# Designing a minibinder for a Mycobacteriales thioesterase domain-containing protein

The target is a thioesterase domain-containing protein from Mycobacteriales.

Target sequence: MLSESGPMSRPMQTTPGHLLGQMGFRDVLDTDDELIVEMDNRPDLTNTRGALQGGLVATLVDIAAGRLAGRHVGPGQDVTTADMNIHYLAPIVAGPARAVATIVRAGRRLIVTSVDVVDAGRDRLAARATLSFAVLDSR

Starting binder sequence: SSAIFAFENKDPAMQYLEQLESDDGDDDREELEALLEVLERQQPYVERYSDSPELKAAFARQVAATKRKLAAQ

The two are predicted to dock like this:
């Protein structure tokens, strides 16, 4: 288990044993309109060339944007991913993979977010995504 | 997303489309444009790959309704 090393980084809360809890997501910055989440480029998460699996990059993106979008709904509401468009621009080979999620528009029924993923060890933009979240009422 | 322990055939897309259909609230032009973009991007895939005539019909109704709301702006 990765330990948090200061007030700017903490593990994401997950159910024990859940696959997402094993990914090592860490919140680096958490404000009203921006959420930064990181994950390490561990050997067990990379392809044969040492780059973080593209599907895991998409998972990191969805987690960061979805948690940020979920903070913009009211009591009794939740969000679900309606659409994701992601462009892979460079491999993540050093890590950590740093997803910088921001609110583009927080509407009543649709929340639009943007995410940049950086290979933080190389300061290299690795992916760029736009996600839309449907706002669902409980019941 | 959370784990769900229900046996019901709930479809978040159908729930969302039903919410849109029953929603009397006003949206501004930018939200309607963003909504239409998402619906129109997904509609060809729903038409081609969904086995649900109900979902296809609900998508078509909401695309048309969103276009009407935009034209009334």
């Amino acid at each position: 288990m990765l330990s948090e090393s200061g007030p700017m980084s903490r593990p994401m809360q997950t159910t024990p044993g859940h696959l997402l809890g094993q990914m090592g997501f860490r919140d680096v910055l958490d404000t009203d309109d921006e959420l930064i989440v990181e994950m390490d480029n561990r050997p067990d998460l990379t392809n044969t060339r040492g780059a973080l699996q593209g599907g895991l990059v998409a998972t990191l993106v969805d987690i960061a944007a979805g948690r940020l979008a979920g903070r913009h709904v009211g009591p009794g509401q939740d969000v679900t991913t309606a659409d994701m468009n992601i462009h892979y621009l460079a491999p993540i080979v050093a890590g950590p993979a740093r997803a910088v999620a921001t609110i583009v528009r927080a509407g009543r029924r649709l929340i639009v977010t943007s995410v940049d993923v950086v290979d933080a060890g190389r300061d290299r933009l690795a992916a760029r995504a736009t996600l839309s979240f449907a706002v669902l009422d409980s019941r | 997303s959370s784990a769900i322990f229900a046996f019901e055939n709930k479809d978040p897309a159908m729930q969302y489309l039903e919410q849109l259909e029953s929603d009397d609230g006003d949206d501004d032009r930018e939200e309607l444009e963003a909504l239409l973009e998402v619906l129109e991007r997904q509609q060809p895939y729903v038409e081609r790959y969904s086995d649900s005539p109900e979902l296809k019909a609900a998508f078509a109704r909401q695309v048309a309704a969103t276009k009407r709301k935009l034209a009334a702006q």

All structures and binding outcomes here are computed predictions, and none comes from an experiment.

## 1. P12L and D26E

The first mutant carries two swaps. P12, in the binder's first helix, only grazes target T80 and L136, while D26, in the following loop, brushes target R108.

The mutant shows improved predicted binding and becomes the best design so far. L12 rests against target L136, and E26 hydrogen-bonds through its backbone to target R108. Leucine plausibly offers L136 more nonpolar surface than proline, though either swap could account for the gain.

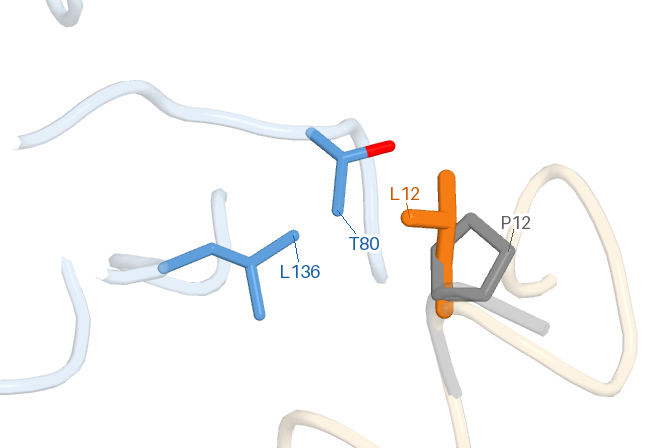
P12L near target T80 and L136, with the old side chain in gray, the new one in orange and target residues in blue. In every panel, a dashed line is a polar contact in that particular model; a bond that most other predictions lack is treated as absent in the text.

## 2. Y16R and R41Y

Binder Y16, in the first helix, lies against target R109, A134, V135 and L136 and hydrogen-bonds to the R109 backbone. R41, in the second helix, forms a salt bridge with target D83.

Judged against the best design so far, this mutant's predicted hold is far looser, and both swaps are dropped. No reliable bound arrangement emerges, so the new contacts are unknown. Arginine at 16 would bring positive charge to a largely nonpolar patch beside R109, and tyrosine at 41 cannot form the salt bridge. Either could be responsible.

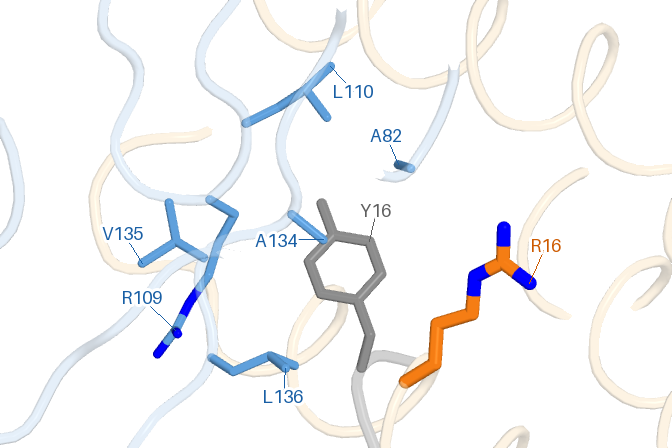
Y16R, with the mutant laid onto the earlier pose, near target A82, R109, L110 and A134 to L136.

## 3. I4H

I4, in the binder's opening strand, makes only glancing contact with target D83 and M84.

It would seem that I4H leaves predicted affinity higher, and the swap is kept. H4 hydrogen-bonds to target D83, suggesting that a polar ring suits this acidic neighbor better than a hydrocarbon does. Binder S2 also meets target H87, F7 forms a backbone hydrogen bond with target A82, and L12 reaches target T80, although E26 loses its bond to target R108.

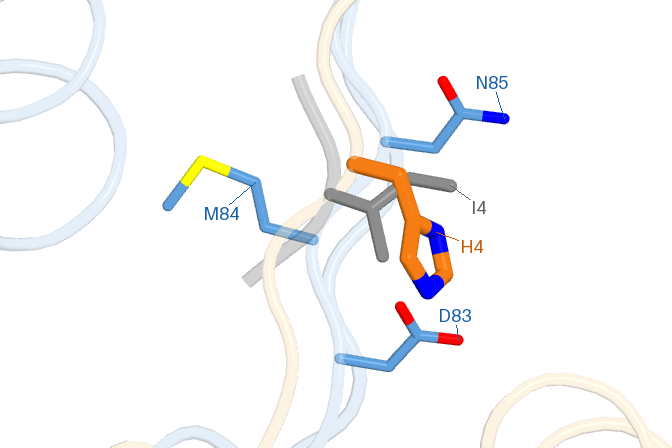
I4H beside target D83, M84 and N85.

## 4. F5Y and E30D

Binder F5 pairs its backbone with target M84 and leans against that residue. E30, in the second helix, touches target R105 and forms a salt bridge with it.

The mutant shows essentially unchanged predicted binding and is set aside. Y5 keeps both interactions with M84 and reaches target A58, while the shorter D30 still touches R105 but loses the salt bridge. The effects may cancel, or both may be small.

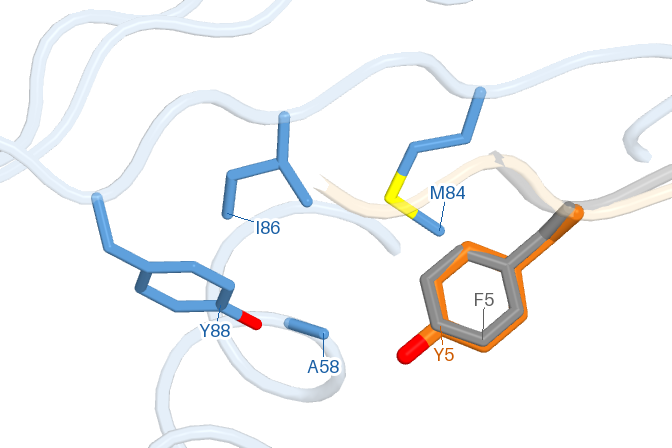
F5Y near target A58, M84, I86 and Y88.

## 5. F7Q and V38W

F7, in the loop after the binder's strand, sits against target T80, A82 and A134 and shares a backbone hydrogen bond with A82. V38, in the second helix, skims target A82, D83, L110 and S132.

Against the best design so far, the modelled hold is neither firmer nor looser, so neither swap stays. Q7 makes no lasting contact, and binder S1 and A3 lose their backbone pairing with target Y88 and I86. W38, however, presses against target A82 and D83 and hydrogen-bonds to the A82 backbone. The large new ring may make up for the losses.

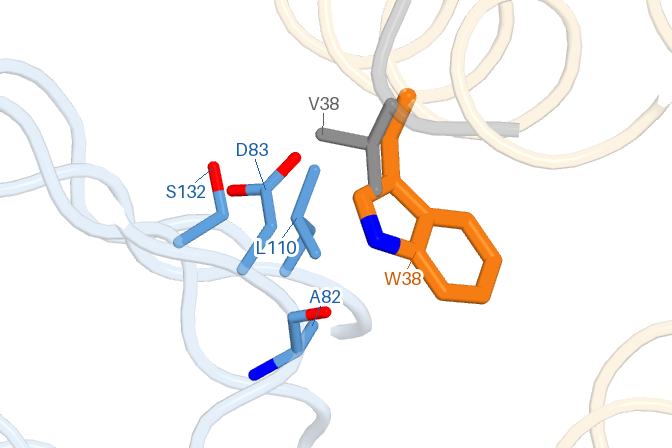
V38W near target A82, D83, L110 and S132.

## 6. A6P and Y16F

Binder A6, just past the strand, lightly touches target A82. Y16 lies on the target patch from A134 to L136 and bonds to the backbone of target R109.

Together the swaps appear to raise predicted affinity, and both carry forward. F16 gives up the hydrogen bond and the V135 contact but stays against R109, A134 and L136, so the hydroxyl looks dispensable. P6 still only grazes A82, though it may stiffen the loop. Binder F5 gains contact with target A58 and V38 with target D83, while E30 loses its salt bridge. Neither swap can be credited alone.

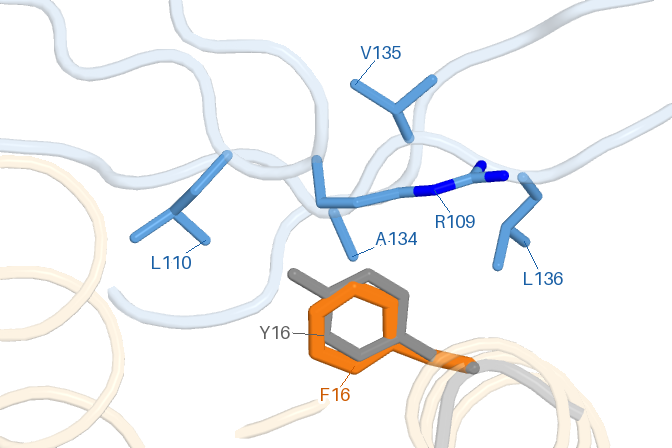
Y16F among target R109, L110, A134, V135 and L136.

## 7. Q42N

Q42, in the binder's second helix, hydrogen-bonds to the backbone of target A82.

The Q42N mutant shows improved computed binding and becomes the best design so far. N42 makes the same bond with a shorter side chain. Binder V38 now settles against target A82 and L110, and E30 regains its salt bridge to target R105. The shorter amide probably lets the helix sit more snugly.

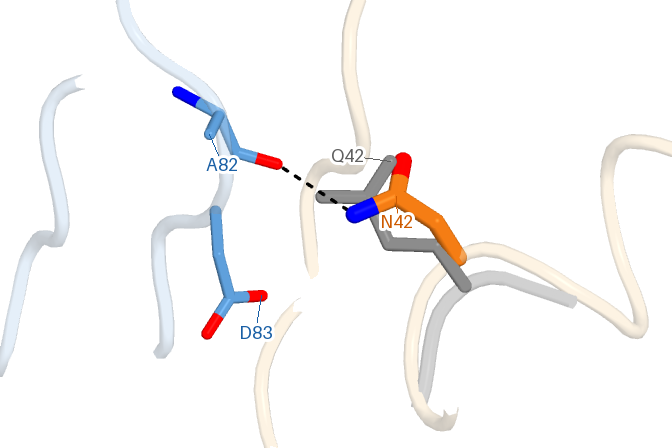
Q42N beside target A82 and D83.

## 8. P53E

P53, in the binder's third helix, has no persistent contact with the target.

Compared with the best design so far, the predicted hold is about the same, and the swap is not kept. E53 also stays clear of the target, which likely explains the indifference. Bonds from binder Q15 to target R139 and from E30 to target R105 disappear at no evident cost.

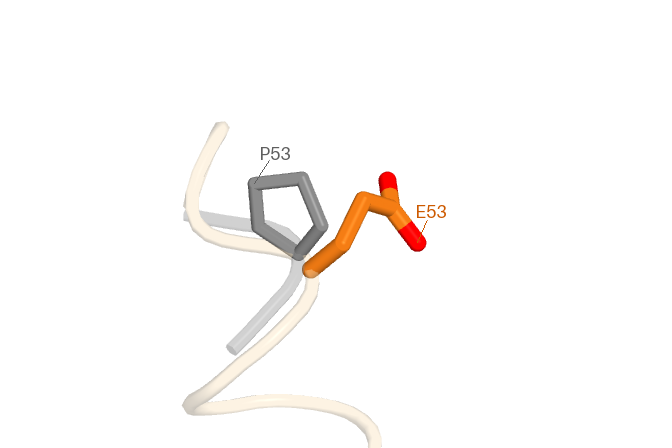
P53E, with no target residue close enough to be drawn.

## 9. D23N

D23, in the loop between the binder's first two helices, forms salt bridges with target R108 and R109.

It would seem that D23N leaves predicted affinity far lower, and it is discarded. N23 merely brushes R108. Binder Q15, E31 and V38 also lose interactions with target R139, R108 and A82, respectively. Asparagine is nearly the shape of aspartate but neutral, so the likely cause is that the arginines lose a negative partner and nothing takes its place.

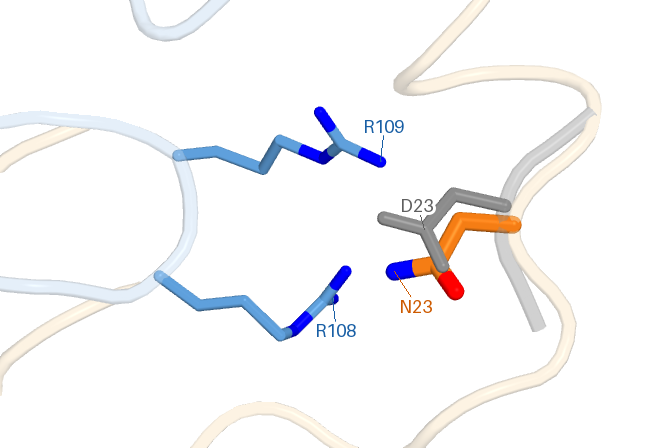
D23N next to target R108 and R109.

## 10. E31D and V46A

Both positions lie in the binder's second helix. E31 forms a salt bridge with target R105, touches G107 and hydrogen-bonds to the target backbone at R108, R109 and L110. V46 makes no sustained contact.

The mutant shows little change in predicted binding and is not adopted. D31 retains only the salt bridge, presumably being too short to reach the backbone, and A46 stays off the target. Binder E26 recovers its bond to target R108, perhaps offsetting some of the loss, while E30's salt bridge and V38's contact with target D83 lapse.

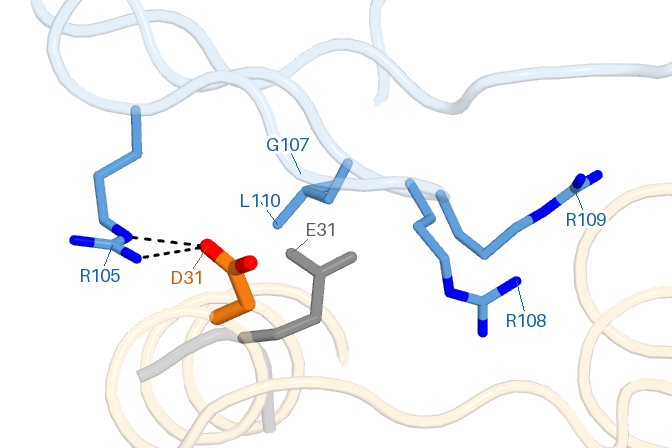
E31D near target R105 and G107 to L110.

## 11. F5L and D28W

Binder F5 rests against target A58 and M84 and pairs with the M84 backbone. D28, in the acidic loop, forms a salt bridge with target R105.

Judged against the best design so far, the computed hold is looser, and both swaps are dropped. L5 keeps its interactions with M84 but misses A58, and W28 finds no stable partner. Binder E30 also loses its salt bridge to R105, and Q15 lets go of target R139. The smaller side chain at 5, the bulky neutral one at 28, or both may be at fault.

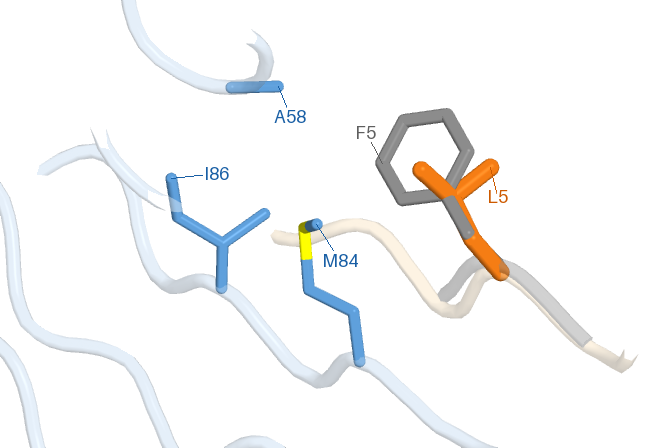
F5L near target A58, M84 and I86.

## 12. D28P

Here binder D28, the loop residue paired with target R105, is swapped alone.

D28P seems to leave predicted affinity where it was, and aspartate stays. P28 has no lasting target contact, and binder E30 and E31 lose their salt bridges to R105 as well. These charge pairs therefore appear to contribute little, and loss of charge at 28 is unlikely by itself to explain the previous mutant.

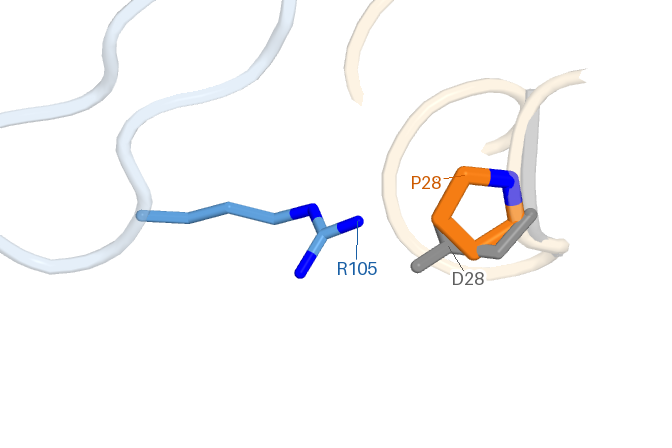
D28P near target R105, with the old binder laid onto the new pose.

## 13. E31D and P44A

The swap at binder E31, which contacts target R105 and G107 to L110, returns with a different partner. P44, in the second helix, does not regularly touch the target.

This mutant shows improved predicted binding, and both swaps are kept. D31 again holds only the salt bridge, E26 regains its bond to target R108, and Q15 leaves target R139. A44 makes no steady contact, so the contacts do not explain the gain. Since E31D brought no benefit alongside V46A, removing a helix-disrupting proline is a plausible cause, though P44A is not tested alone.

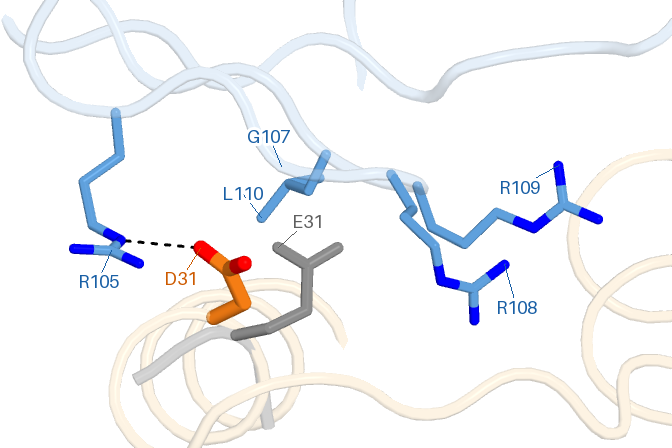
E31D alongside target R105, G107, R108, R109 and L110.

## 14. F16Y and A34V

Binder F16 lies against target R109, A134 and L136. A34, in the second helix, just reaches target L110 and V112.

Relative to the best design so far, the predicted hold is no firmer and no looser, and the mutant is set aside. Y16 restores the bond to the R109 backbone and the contact with target V135. V34 meets L110, but binder V38 loses that contact, and H4 parts from target N85. Either aromatic ring seems acceptable at 16, and the valines may simply trade roles.

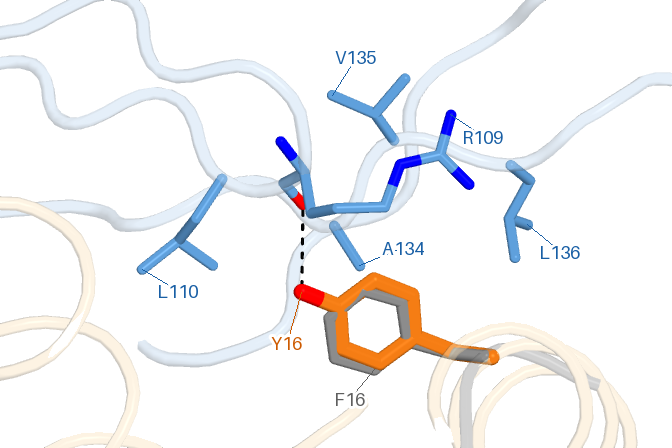
F16Y among target R109, L110 and A134 to L136.

## 15. D23G and E30L

Binder D23 forms salt bridges with target R108 and R109, while E30 lies against target R105.

The pair appears to leave modelled affinity about where it was and is not carried forward. L30 still touches R105, and G23 makes no steady contact. Neighboring binder D24, however, now forms a salt bridge and a backbone hydrogen bond with R109, despite approaching the like-charged target D137. Flexible glycine may let the loop present this substitute acid, which would explain the contrast with D23N.

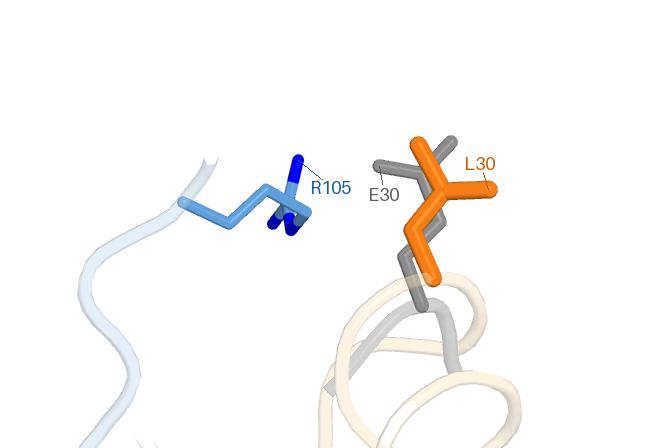
E30L beside target R105.

## 16. E26K

E26, in the binder's acidic loop, hydrogen-bonds through its backbone to target R108.

The E26K mutant shows essentially unchanged predicted binding and is not kept. K26 makes the same bond, so charge reversal is probably tolerated because the contact uses the backbone. Elsewhere, binder Q15 and E18 engage target R139, while binder E8 nears the like-charged target D62.

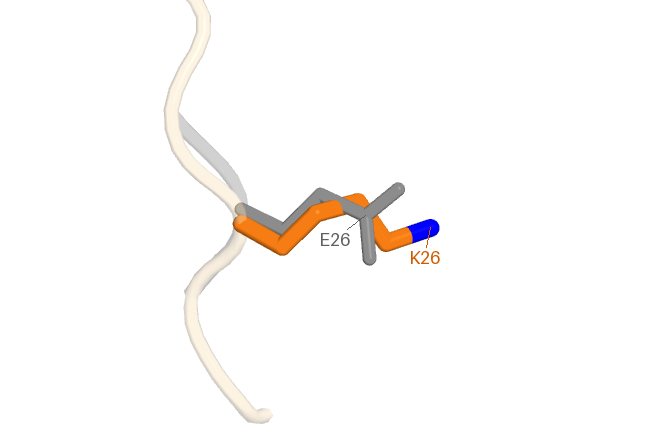
E26K, with no target residue near enough to be shown.

## What this target wants from a binder

The overall best design is mutant 13, carrying I4H, A6P, P12L, Y16F, D26E, E31D, Q42N and P44A. It is predicted to bind far better than the starting design, with a confidently modelled interface.

Final binder sequence: SSAHFPFENKDLAMQFLEQLESDDGEDDREDLEALLEVLERNQAYVERYSDSPELKAAFARQVAATKRKLAAQ

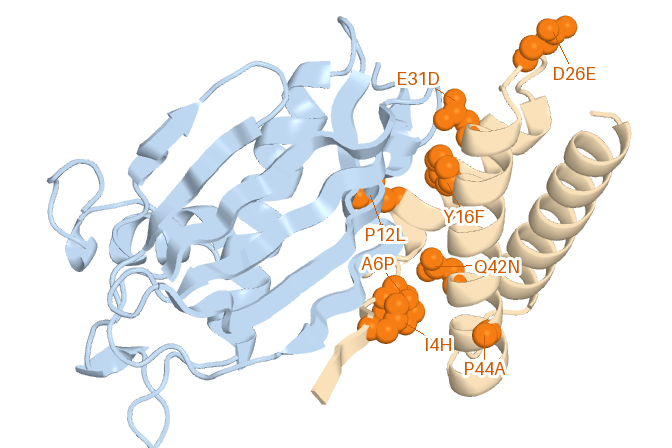
The whole final complex, with the target in pale blue, the binder in pale orange and side chains that differ from the start as orange spheres.

The predictions favor a binder strand whose positions 1, 3 and 5 pair with the target backbone at Y88, I86 and M84, with a hydrogen-bonding side chain at 4 for target D83 and an aromatic ring at 5. Nonpolar F7, L12 and an aromatic residue at 16 cover target T80, A134 and L136, while binder Q15 and Q19 bond to the backbone nearby. In the second helix, the favored arrangement has a short amide at 42 for the target A82 backbone, V38 nestled beside it, R41 paired with target D83 and, tentatively, no proline at 44.

The predictions also favor an acid at binder position 23, or one close enough to substitute, facing target R108 and R109. Salt bridges to target R105 seem less important, and binder positions 26 and 53 tolerate a change of charge. The changes to avoid are neutralizing D23 without a replacement, combining Y16R with R41Y, and combining F5L with D28W.